# Designing a Three-Helix Minibinder against a WXG100 Family Protein

A single tryptophan stands out at this binding site. It opens the Trp-Ser-Gly motif that gives the WXG100 family its name, and it sits in a loop while every other target residue at the site lies in a helix. The target is a WXG100 family type VII secretion protein from *Nocardioides* sp., and the binder is a minibinder of 70 residues.

Target sequence: MTINLIHADLAEAVAALSQVADRLEHRRATTEQQVDTLVERWSGAAATTYVAGWEEWRSGSREVTSALRTMADLIWAAGRDQTEADEASRTVSAALTGRVADRLVERLG

Starting binder sequence: SSESIRELFNAYRKLKSKAAKKDPELQEILRKELELIYNAGRLLSLAREIVEGRATPETFKELKRVIKKL

Folding the sequences together gives this model.
């Protein structure tokens, strides 16, 4: 209905995505310390096999963090572009969501 | 990237299986990591709705709910 509601919701989404990315990074660092401490008590092949699995987890976790930050950036940019368009052209409220979607799709492509 | 959550779940399952044979404390650590990843995946799905222009007021309500779990 209103442009103000859309901007507030988008800003909140950007903050949430960024905050979760930060939490994942902090959690991963803490978990690495805990794992290193526990695995020091292991011996032989079990420790070696576990390290390989942990490296796979670490890589996937970084990809999730990167995805969260990328989505935040895309939503932020779309919200900024929508604000600039509204100030310049006085867009109809009902059409506003469609323009945001079009810009987001273009930026993803 | 959009499939990163599924790959992460696969990596988690391999890691938990190996850890289950060695250390219950490590199992608990990995269980907490799974919960975090599940909620991060929920958040990515909601963000995709926003990016693709499919977001509704419910999308943002659910987003707030997921944040509280993290």
């Amino acid at each position: 209905m209103t442009i103000n509601l859309i901007h507030a919701d988008l800003a909140e989404a950007v903050a949430a995505l960024s905050q979760v990315a930060d939490r994942l990074e902090h959690r991963r660092a803490t978990t690495e310390q805990q794992v290193d401490t526990l695995v020091e008590r292991w011996s032989g092949a079990a420790a070696t096999t576990y390290v390989a699995g942990w490296e796979e987890w670490r890589s996937g976790s970084r990809e999730v963090t990167s995805a969260l930050r990328t989505m935040a950036d895309l939503i932020w940019a779309a919200g900024r572009d929508q604000t600039e368009a509204d100030e310049a052209s006085r867009t109809v409220s009902a059409a506003l969501t469609g323009r945001v979607a079009d810009r987001l799709v273009e930026r993803l492509g | 990237s959009s499939e990163s959550i599924r790959e992460l779940f696969n990596a988690y399952r391999k890691l938990k299986s190996k850890a289950a044979k060695k250390d219950p404390e490590l199992q608990e650590i990995l269980r907490k990591e799974l919960e975090l990843i599940y909620n991060a995946g929920r958040l990515l799905s909601l963000a995709r709705e926003i990016v693709e222009g499919r977001a509704t007021p419910e999308t943002f309500k659910e987003l707030k709910r997921v944040i509280k779990k993290l």

The tryptophan is target Trp42. One side of the site is aromatic, with target Trp42, Tyr50, Trp54 and Trp57. Another is aliphatic, with target Leu17, Val20, Leu68 and Met71. Charged residues lie around them: target Asp9, Glu12, Glu56 and Glu63 are acidic, and target Arg23 and Arg27 are basic. The binder meets this surface with three helices and the loops beside them.

Every structure and ranking below is a model's prediction, and none has been tested by experiment. Each mutant is compared with the parent sequence, the best-ranked design at that point.

## 1. Positions 33 and 47

The first mutant has two mutations in binder helix 2: aspartate in place of Glu33 and valine in place of Ala47. It ranks far worse, and the parent sequence stays as it is. In the parent, binder Glu33 forms a salt bridge with target Arg27, hydrogen-bonds to target Thr31 and lies against target Trp57, while binder Ala47 fits against target Leu17 and Met71. For the mutant, the calculation settles on no binding pose it can trust, so there are no new contacts to interpret. Nor can the loss be assigned to either mutation.

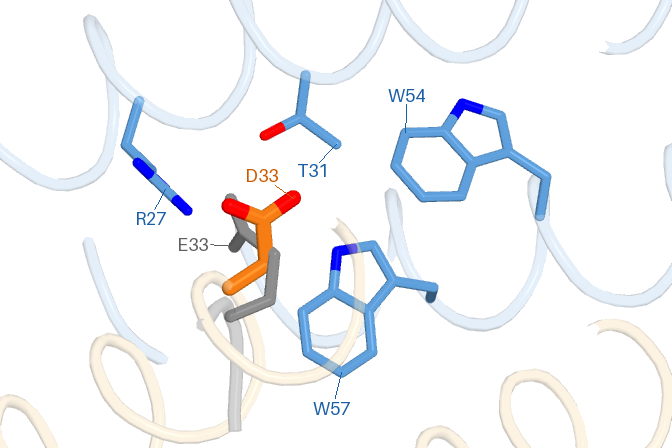
Aspartate in place of Glu33, laid onto the earlier design's pose, with target Arg27, Thr31, Trp54 and Trp57; the old side chain is gray, the new one orange and the target's residues blue. Dashes in these pictures mark polar contacts in a single prediction; the text goes by what most predictions agree on, which may be fewer bonds.

## 2. Position 4

Next, glycine in place of Ser4, near the start of binder helix 1. Predicted binding is stronger, and glycine joins the parent sequence. Serine hydrogen-bonds to target Glu63; glycine has no side chain to do so and only grazes target Gly60, Glu63 and Val64. Nearby, binder Glu7 gains a hydrogen bond to target Ser59 and contact with target Gly60. The smaller residue may let the helix sit more comfortably here, though that is an inference.

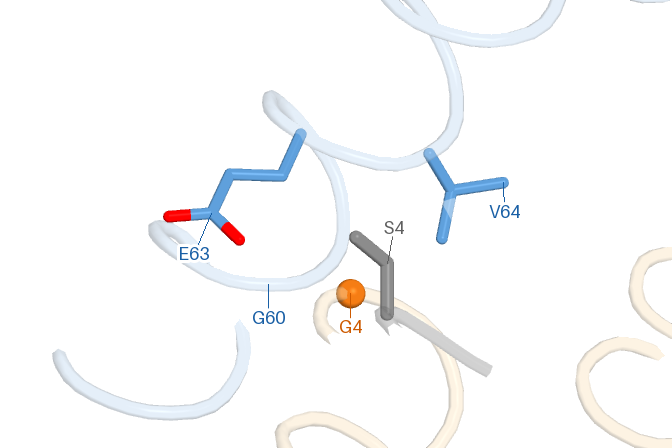
Glycine in place of Ser4, with target Gly60, Glu63 and Val64.

## 3. Position 15, an aromatic side chain

This mutant has phenylalanine in place of Leu15, in the middle of binder helix 1. It is disfavored by the calculation, and leucine is kept. The leucine nestles among target Tyr50, Gly53 and Trp54. Phenylalanine still meets the first two but loses Trp54, and binder Glu7 and Ala11 lose contacts further along the helix. The likely reason is size: the larger ring seems to fit this spot less well.

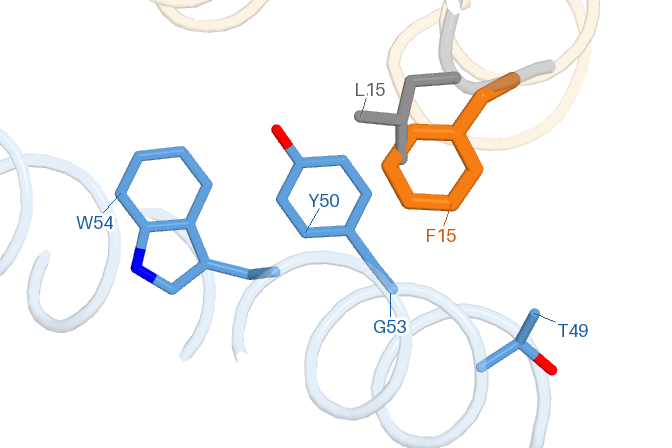
Phenylalanine in place of Leu15, with the old binder laid onto the new pose and target Thr49, Tyr50, Gly53 and Trp54.

## 4. Position 15, a branched side chain

Isoleucine in place of Leu15 is a much smaller change, since the two side chains have the same atoms in a different arrangement. Even so, the mutant ranks worse and the parent sequence is unchanged. Isoleucine touches the same three target residues as leucine: Tyr50, Gly53 and Trp54. The listed contacts therefore do not explain the loss.

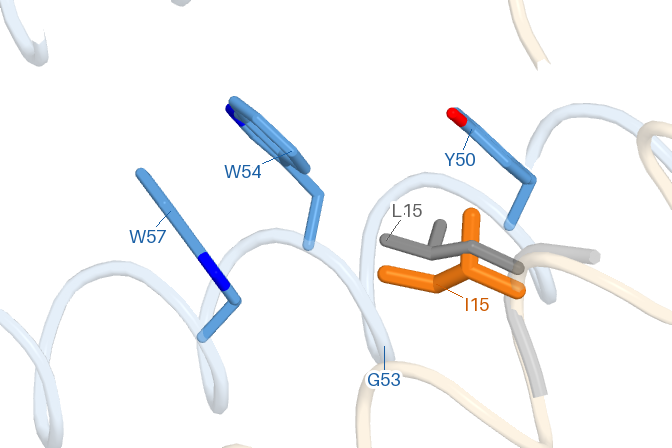
Isoleucine in place of Leu15, with target Tyr50, Gly53, Trp54 and Trp57.

## 5. Position 11

Here arginine replaces Ala11, also in binder helix 1. The result is a predicted loss, and alanine stays. In the parent, this small side chain sits snugly against target Glu56 and Trp57. One might hope that arginine would pair with the acidic Glu56, but it makes no lasting contact with the target. The whole pose shifts, and binder Glu7 loses its contacts with target Ser59 and Gly60. A long, charged side chain probably has too little room where alanine fits closely.

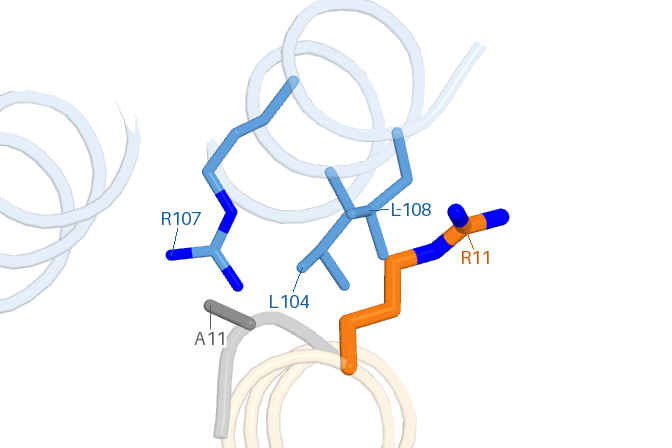
Arginine in place of Ala11, with the old binder laid onto the new pose and target Leu104, Arg107 and Leu108.

## 6. Positions 1, 47, 51 and 64

Four mutations come together: proline in place of Ser1, glutamate in place of Ala47, isoleucine in place of Val51 and arginine in place of Lys64. Predicted binding is weaker, and none is carried forward. Two of the changes look harmless by contact. Isoleucine at binder position 51 reaches more of the target, including Met71, Val100 and Leu104, and arginine at position 64 keeps the salt bridge with target Glu12 while adding one with Asp9. Glutamate at position 47, however, sets a charge among target Leu17, Leu68, Met71 and Ile75. That mismatch is a plausible cause, but the four are not separated.

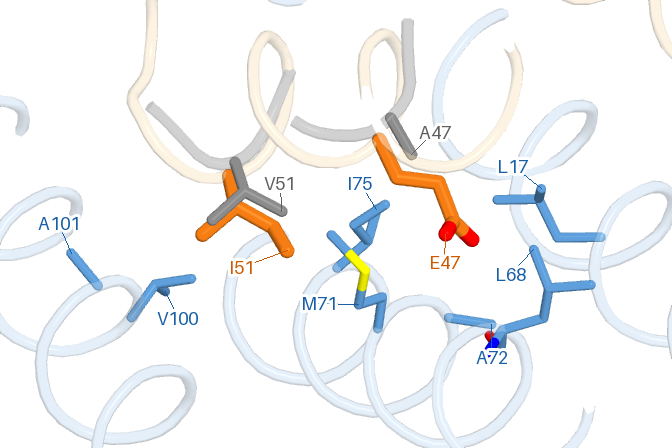
Isoleucine in place of Val51 and glutamate in place of Ala47, with target Leu17, Leu68, Met71, Ala72, Ile75, Val100 and Ala101.

## 7. Positions 33 and 40

This mutant combines lysine in place of Glu33 with glycine in place of Ala40, both in binder helix 2. It ranks far worse, so both original residues remain. Parent Glu33 hydrogen-bonds to target Thr31 and rests against target Trp57; Ala40 makes only marginal contact with target Val64. Again the calculation offers no trustworthy pose. Lysine would bring positive charge towards target Arg27, which may contribute, but the role of glycine cannot be separated from it.

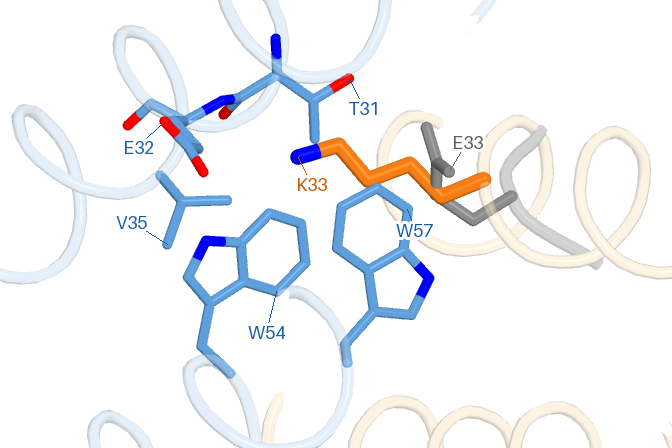
Lysine in place of Glu33, laid onto the earlier design's pose, with target Thr31, Glu32, Val35, Trp54 and Trp57.

## 8. Positions 5 and 70

Valine in place of Ile5 and isoleucine in place of Leu70 are both conservative mutations, one in binder helix 1 and one at the chain's end. The mutant ranks about the same as the parent sequence, which is retained. Valine's contact with target Val64 is fainter than isoleucine's, while isoleucine at position 70 still covers target Val20, as leucine does. Similar size and polarity probably explain the small effect.

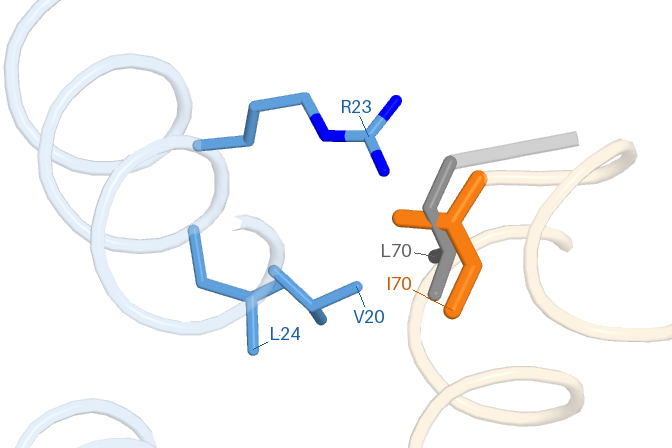
Isoleucine in place of Leu70, with target Val20, Arg23 and Leu24.

## 9. Positions 60 and 70

Two nonpolar residues become polar: asparagine in place of Phe60, in binder helix 3, and glutamine in place of Leu70. The calculation disfavors the pair, and the parent sequence stands. Phenylalanine lies against target Asp9 and Leu10; asparagine exchanges this for a hydrogen bond to Asp9. Glutamine loses leucine's contact with target Val20, though its backbone hydrogen-bonds to target Arg23. The pose also shifts. Losing nonpolar surface from both positions may cost more than the new hydrogen bonds return.

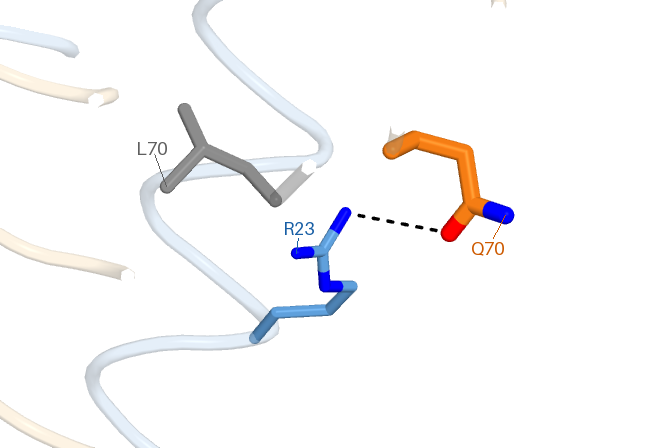
Glutamine in place of Leu70, with the old binder laid onto the new pose and target Arg23.

## 10. Position 33 alone

Aspartate in place of Glu33 now appears by itself. It gives a predicted loss, and glutamate remains in the parent sequence. The shorter acid forms a salt bridge with target Arg27 and keeps the hydrogen bond to target Thr31, but no longer covers target Trp57. The pose shifts, and binder Glu7 gives up its contacts with target Ser59 and Gly60. Charge pairing alone evidently does not secure a better ranking; the lost contact with the tryptophan may be part of the reason.

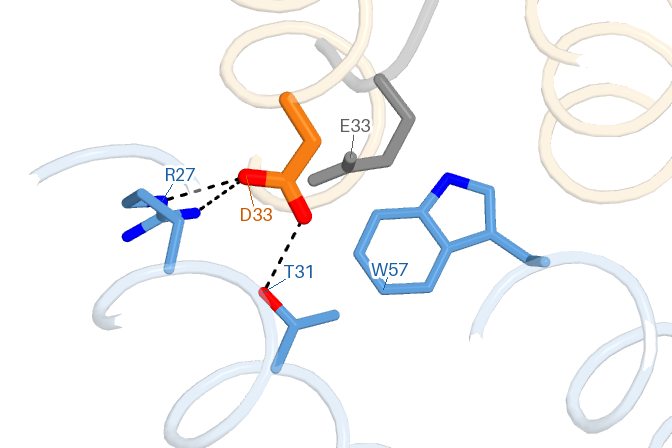
Aspartate in place of Glu33, with target Arg27, Thr31 and Trp57.

## 11. Positions 18 and 36

Threonine in place of Lys18, in the loop after binder helix 1, is paired with aspartate in place of Leu36, in helix 2. This mutant ranks better, and both mutations enter the parent sequence. Lysine's contact with target Thr49 gives way to threonine's contacts with target Trp42 and Tyr50. At position 36, leucine touches target Leu24 and Arg27; aspartate keeps the contact with Leu24 and forms a salt bridge with Arg27. Opposite charge suits that arginine and may explain part of the gain, although the two mutations are not tested apart.

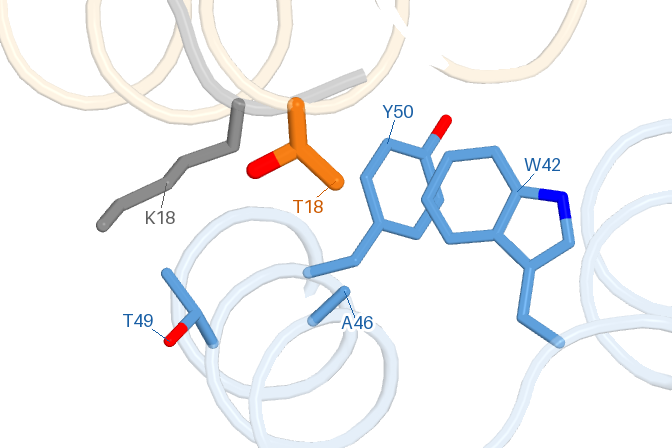
Threonine in place of Lys18, with target Trp42, Ala46, Thr49 and Tyr50.

## 12. Positions 33 and 70

Aspartate in place of Glu33 returns, joined by proline in place of Leu70. Predicted binding is weaker than for the parent sequence, which does not change. Aspartate again pairs with target Arg27 and hydrogen-bonds to Thr31, this time keeping contact with target Trp57. Proline holds on to nothing: leucine's contact with target Val20 and its backbone hydrogen bond to Arg27 both disappear. Those losses may weigh on the result, but the design does not isolate them.

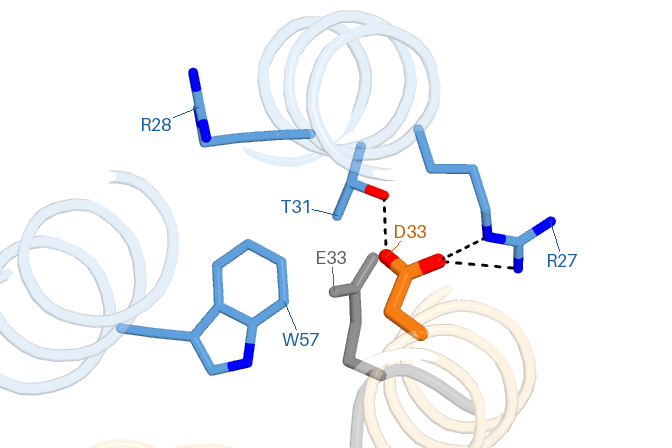
Aspartate in place of Glu33, with target Arg27, Arg28, Thr31 and Trp57.

## 13. Positions 43, 44, 60 and 67

Four nonpolar residues change at once: valine in place of Leu43, arginine in place of Leu44, asparagine in place of Phe60 and glutamate in place of Ile67. The mutant ranks far worse, and all four are dropped. Valine still meets target Leu17 and Val20 but loses Leu68. Arginine leaves target Ala67 yet touches Leu68 and Met71. Asparagine replaces phenylalanine's packing with a hydrogen bond to target Asp9, and glutamate no longer covers target Val20. Placing so much polarity against an aliphatic surface is the likely problem, with no single mutation identified as the cause.

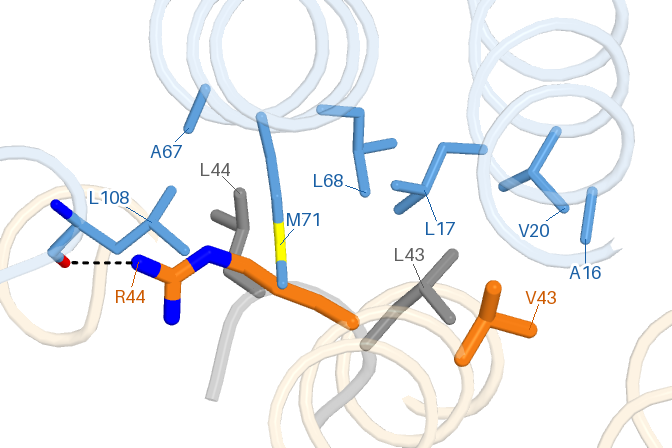
Arginine in place of Leu44 and valine in place of Leu43, with target Ala16, Leu17, Val20, Ala67, Leu68, Met71 and Leu108.

## 14. Positions 7, 16, 29 and 33

This mutant carries lysine in place of Glu7, methionine in place of Lys16, leucine in place of Ile29 and alanine in place of Glu33. It is favored by the calculation, and all four mutations are carried forward. Parent Glu7 sits close to target Glu63, like charge against like. Lysine forms a salt bridge with that residue and hydrogen-bonds to target Ser59. Alanine at position 33 surrenders the hydrogen bond to target Thr31 but still touches Trp57. Position 16 makes no lasting contact before or after, and leucine at 29 keeps contact with target Gln34. The reversed charge at position 7 is the clearest candidate for the gain, not a proven one.

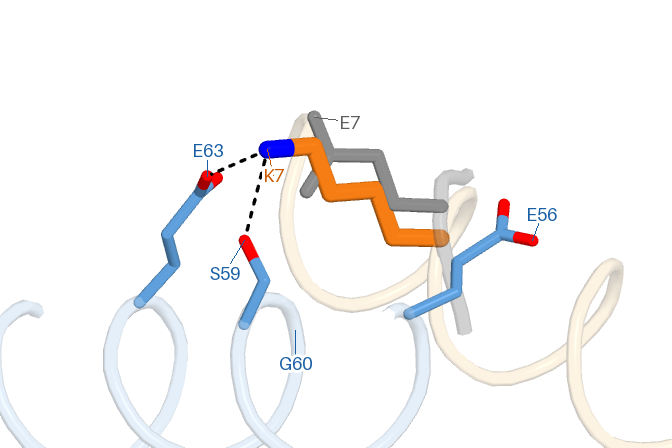
Lysine in place of Glu7, with target Glu56, Ser59, Gly60 and Glu63.

## 15. Position 44

Tryptophan in place of Leu44, in binder helix 2, is tested alone. The mutant ranks worse, and leucine keeps its place. Leucine sits against target Ala67 and Leu68; tryptophan retains Ala67 but exchanges Leu68 for Met71. Both side chains are largely nonpolar, so size is the more likely difference: the broad ring system may be harder to accommodate.

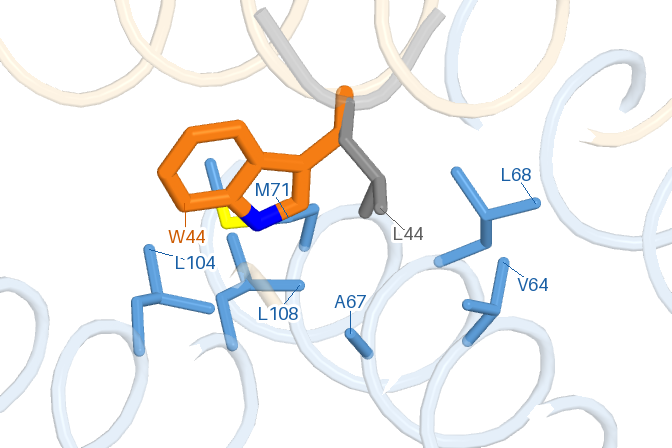
Tryptophan in place of Leu44, with target Val64, Ala67, Leu68, Met71, Leu104 and Leu108.

## 16. Positions 8 and 38

Valine in place of Leu8, in binder helix 1, comes with glutamate in place of Tyr38, in helix 2. The pair brings a predicted gain and becomes part of the parent sequence. By direct contact this is surprising. Valine keeps target Trp57 and Gly60 but gives up Ser61 and Val64, and position 38 has no lasting contact with either residue. Elsewhere, binder Leu30 gains target Trp54 and Trp57, and Tyr12 gains Trp57. These contacts accompany the better ranking without showing which mutation is responsible.

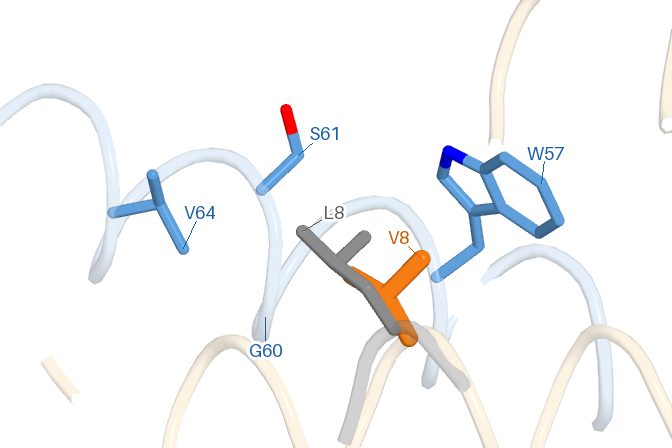
Valine in place of Leu8, with target Trp57, Gly60, Ser61 and Val64.

## 17. Positions 15 and 64

Isoleucine in place of Leu15 is tried again, now with arginine in place of Lys64 in binder helix 3. The mutant ranks level with the parent sequence, and neither mutation is adopted. Isoleucine keeps target Tyr50 and Gly53 but loses Trp54. Arginine preserves the salt bridge with target Glu12, as expected when one positive side chain replaces another. The pair shows no net benefit, and any opposing effects remain hidden.

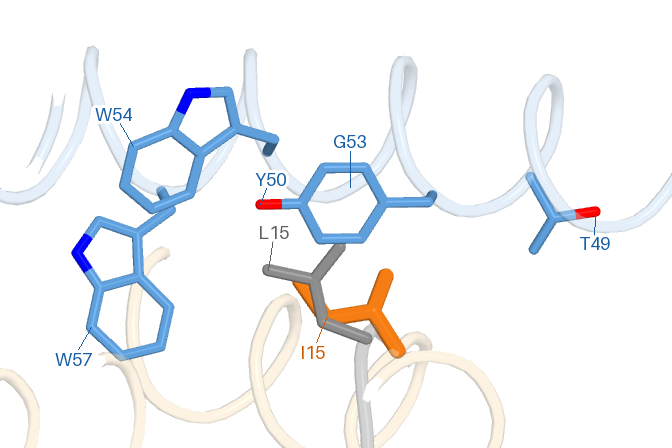
Isoleucine in place of Leu15, with target Thr49, Tyr50, Gly53, Trp54 and Trp57.

## 18. Positions 12, 36, 44 and 70

Four mutations arrive together: phenylalanine in place of Tyr12, glutamate in place of Asp36, tryptophan in place of Leu44 and alanine in place of Leu70. Predicted binding is weaker, and the parent sequence is kept. Phenylalanine still lies against target Trp57. Glutamate maintains the salt bridge with target Arg27 but loses contact with Leu24. Tryptophan touches target Ala67, Leu68 and Met71, one residue more than leucine. Alanine keeps a backbone hydrogen bond to target Arg23 but is too small to retain leucine's contact with Val20. That lost nonpolar contact may matter, though the group offers no proof.

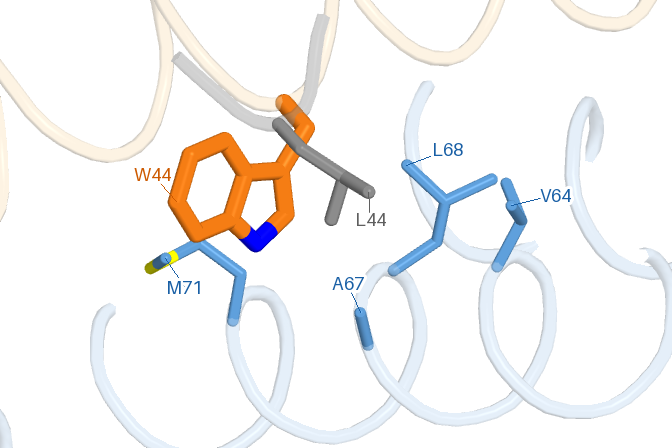
Tryptophan in place of Leu44, with target Val64, Ala67, Leu68 and Met71.

## 19. Position 19

Isoleucine in place of Ala19 enlarges a loop residue beside target Trp42. The mutant ranks about the same, so alanine stays. Isoleucine keeps the contact with Trp42 and adds one with target Tyr50, while binder Leu30 loses target Trp54. The gain and loss may roughly cancel.

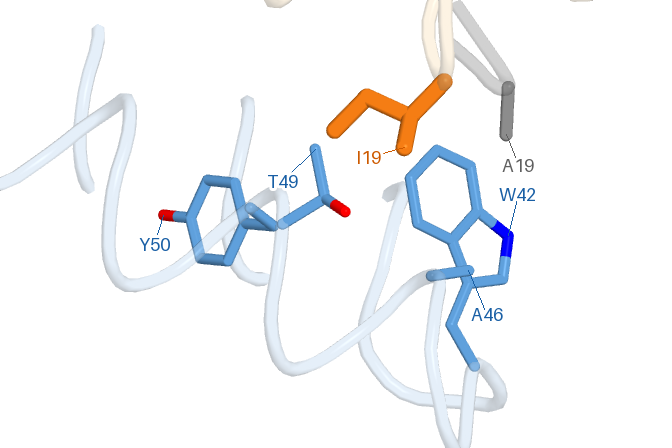
Isoleucine in place of Ala19, with target Trp42, Ala46, Thr49 and Tyr50.

## The best design

The best-ranked design is the parent sequence left by the mutant at positions 8 and 38. It ranks far better than the starting binder, and its interface is predicted with confidence.

Final binder sequence: SSEGIRKVFNAYRKLMSTAAKKDPELQELLRKALEDIENAGRLLSLAREIVEGRATPETFKELKRVIKKL

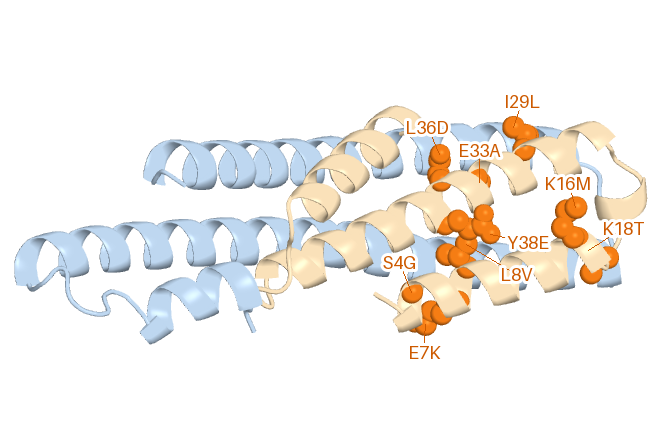
The whole final complex, with the target pale blue, the binder pale orange and the side chains that differ from the start shown as orange spheres.

## What this target wants from a binder

Along binder helix 1, the predictions favor glycine at position 4 and a small alanine at position 11, where arginine ranks worse. Leucine is the safest choice at position 15: phenylalanine ranks worse, and isoleucine is worse alone and merely neutral alongside arginine at 64. Lysine at position 7 suits target Glu63, and valine at position 8 is acceptable, but both come from combined mutations.

In helix 2, leucine at position 26 spans target Val35, Leu38, Trp42 and Tyr50 in the final model, though it is never varied. Aspartate at position 36 matches target Arg27. At position 33, alanine belongs to a favored group, while aspartate ranks worse each time and lysine appears in a far worse pair; a salt bridge there is no guarantee of success. Leucine at positions 43 and 44 and alanine at 47 meet the aliphatic surface. Tryptophan at 44 is disfavored, and the groups that put charge at 44 or 47 also rank worse.

Near the end of the chain, the predictions favor keeping phenylalanine at position 60, a positive side chain at 64 facing target Glu12, and isoleucine at 67. Position 70 calls for a leucine-sized nonpolar residue: isoleucine is tolerated, while glutamine, proline and alanine all occur in mutants that rank worse.

The broad guidance is to match charge at the rim, keep nonpolar side chains against the aliphatic surface, and avoid bulk where a small residue already fits. Where mutations came together, their separate effects are still open questions.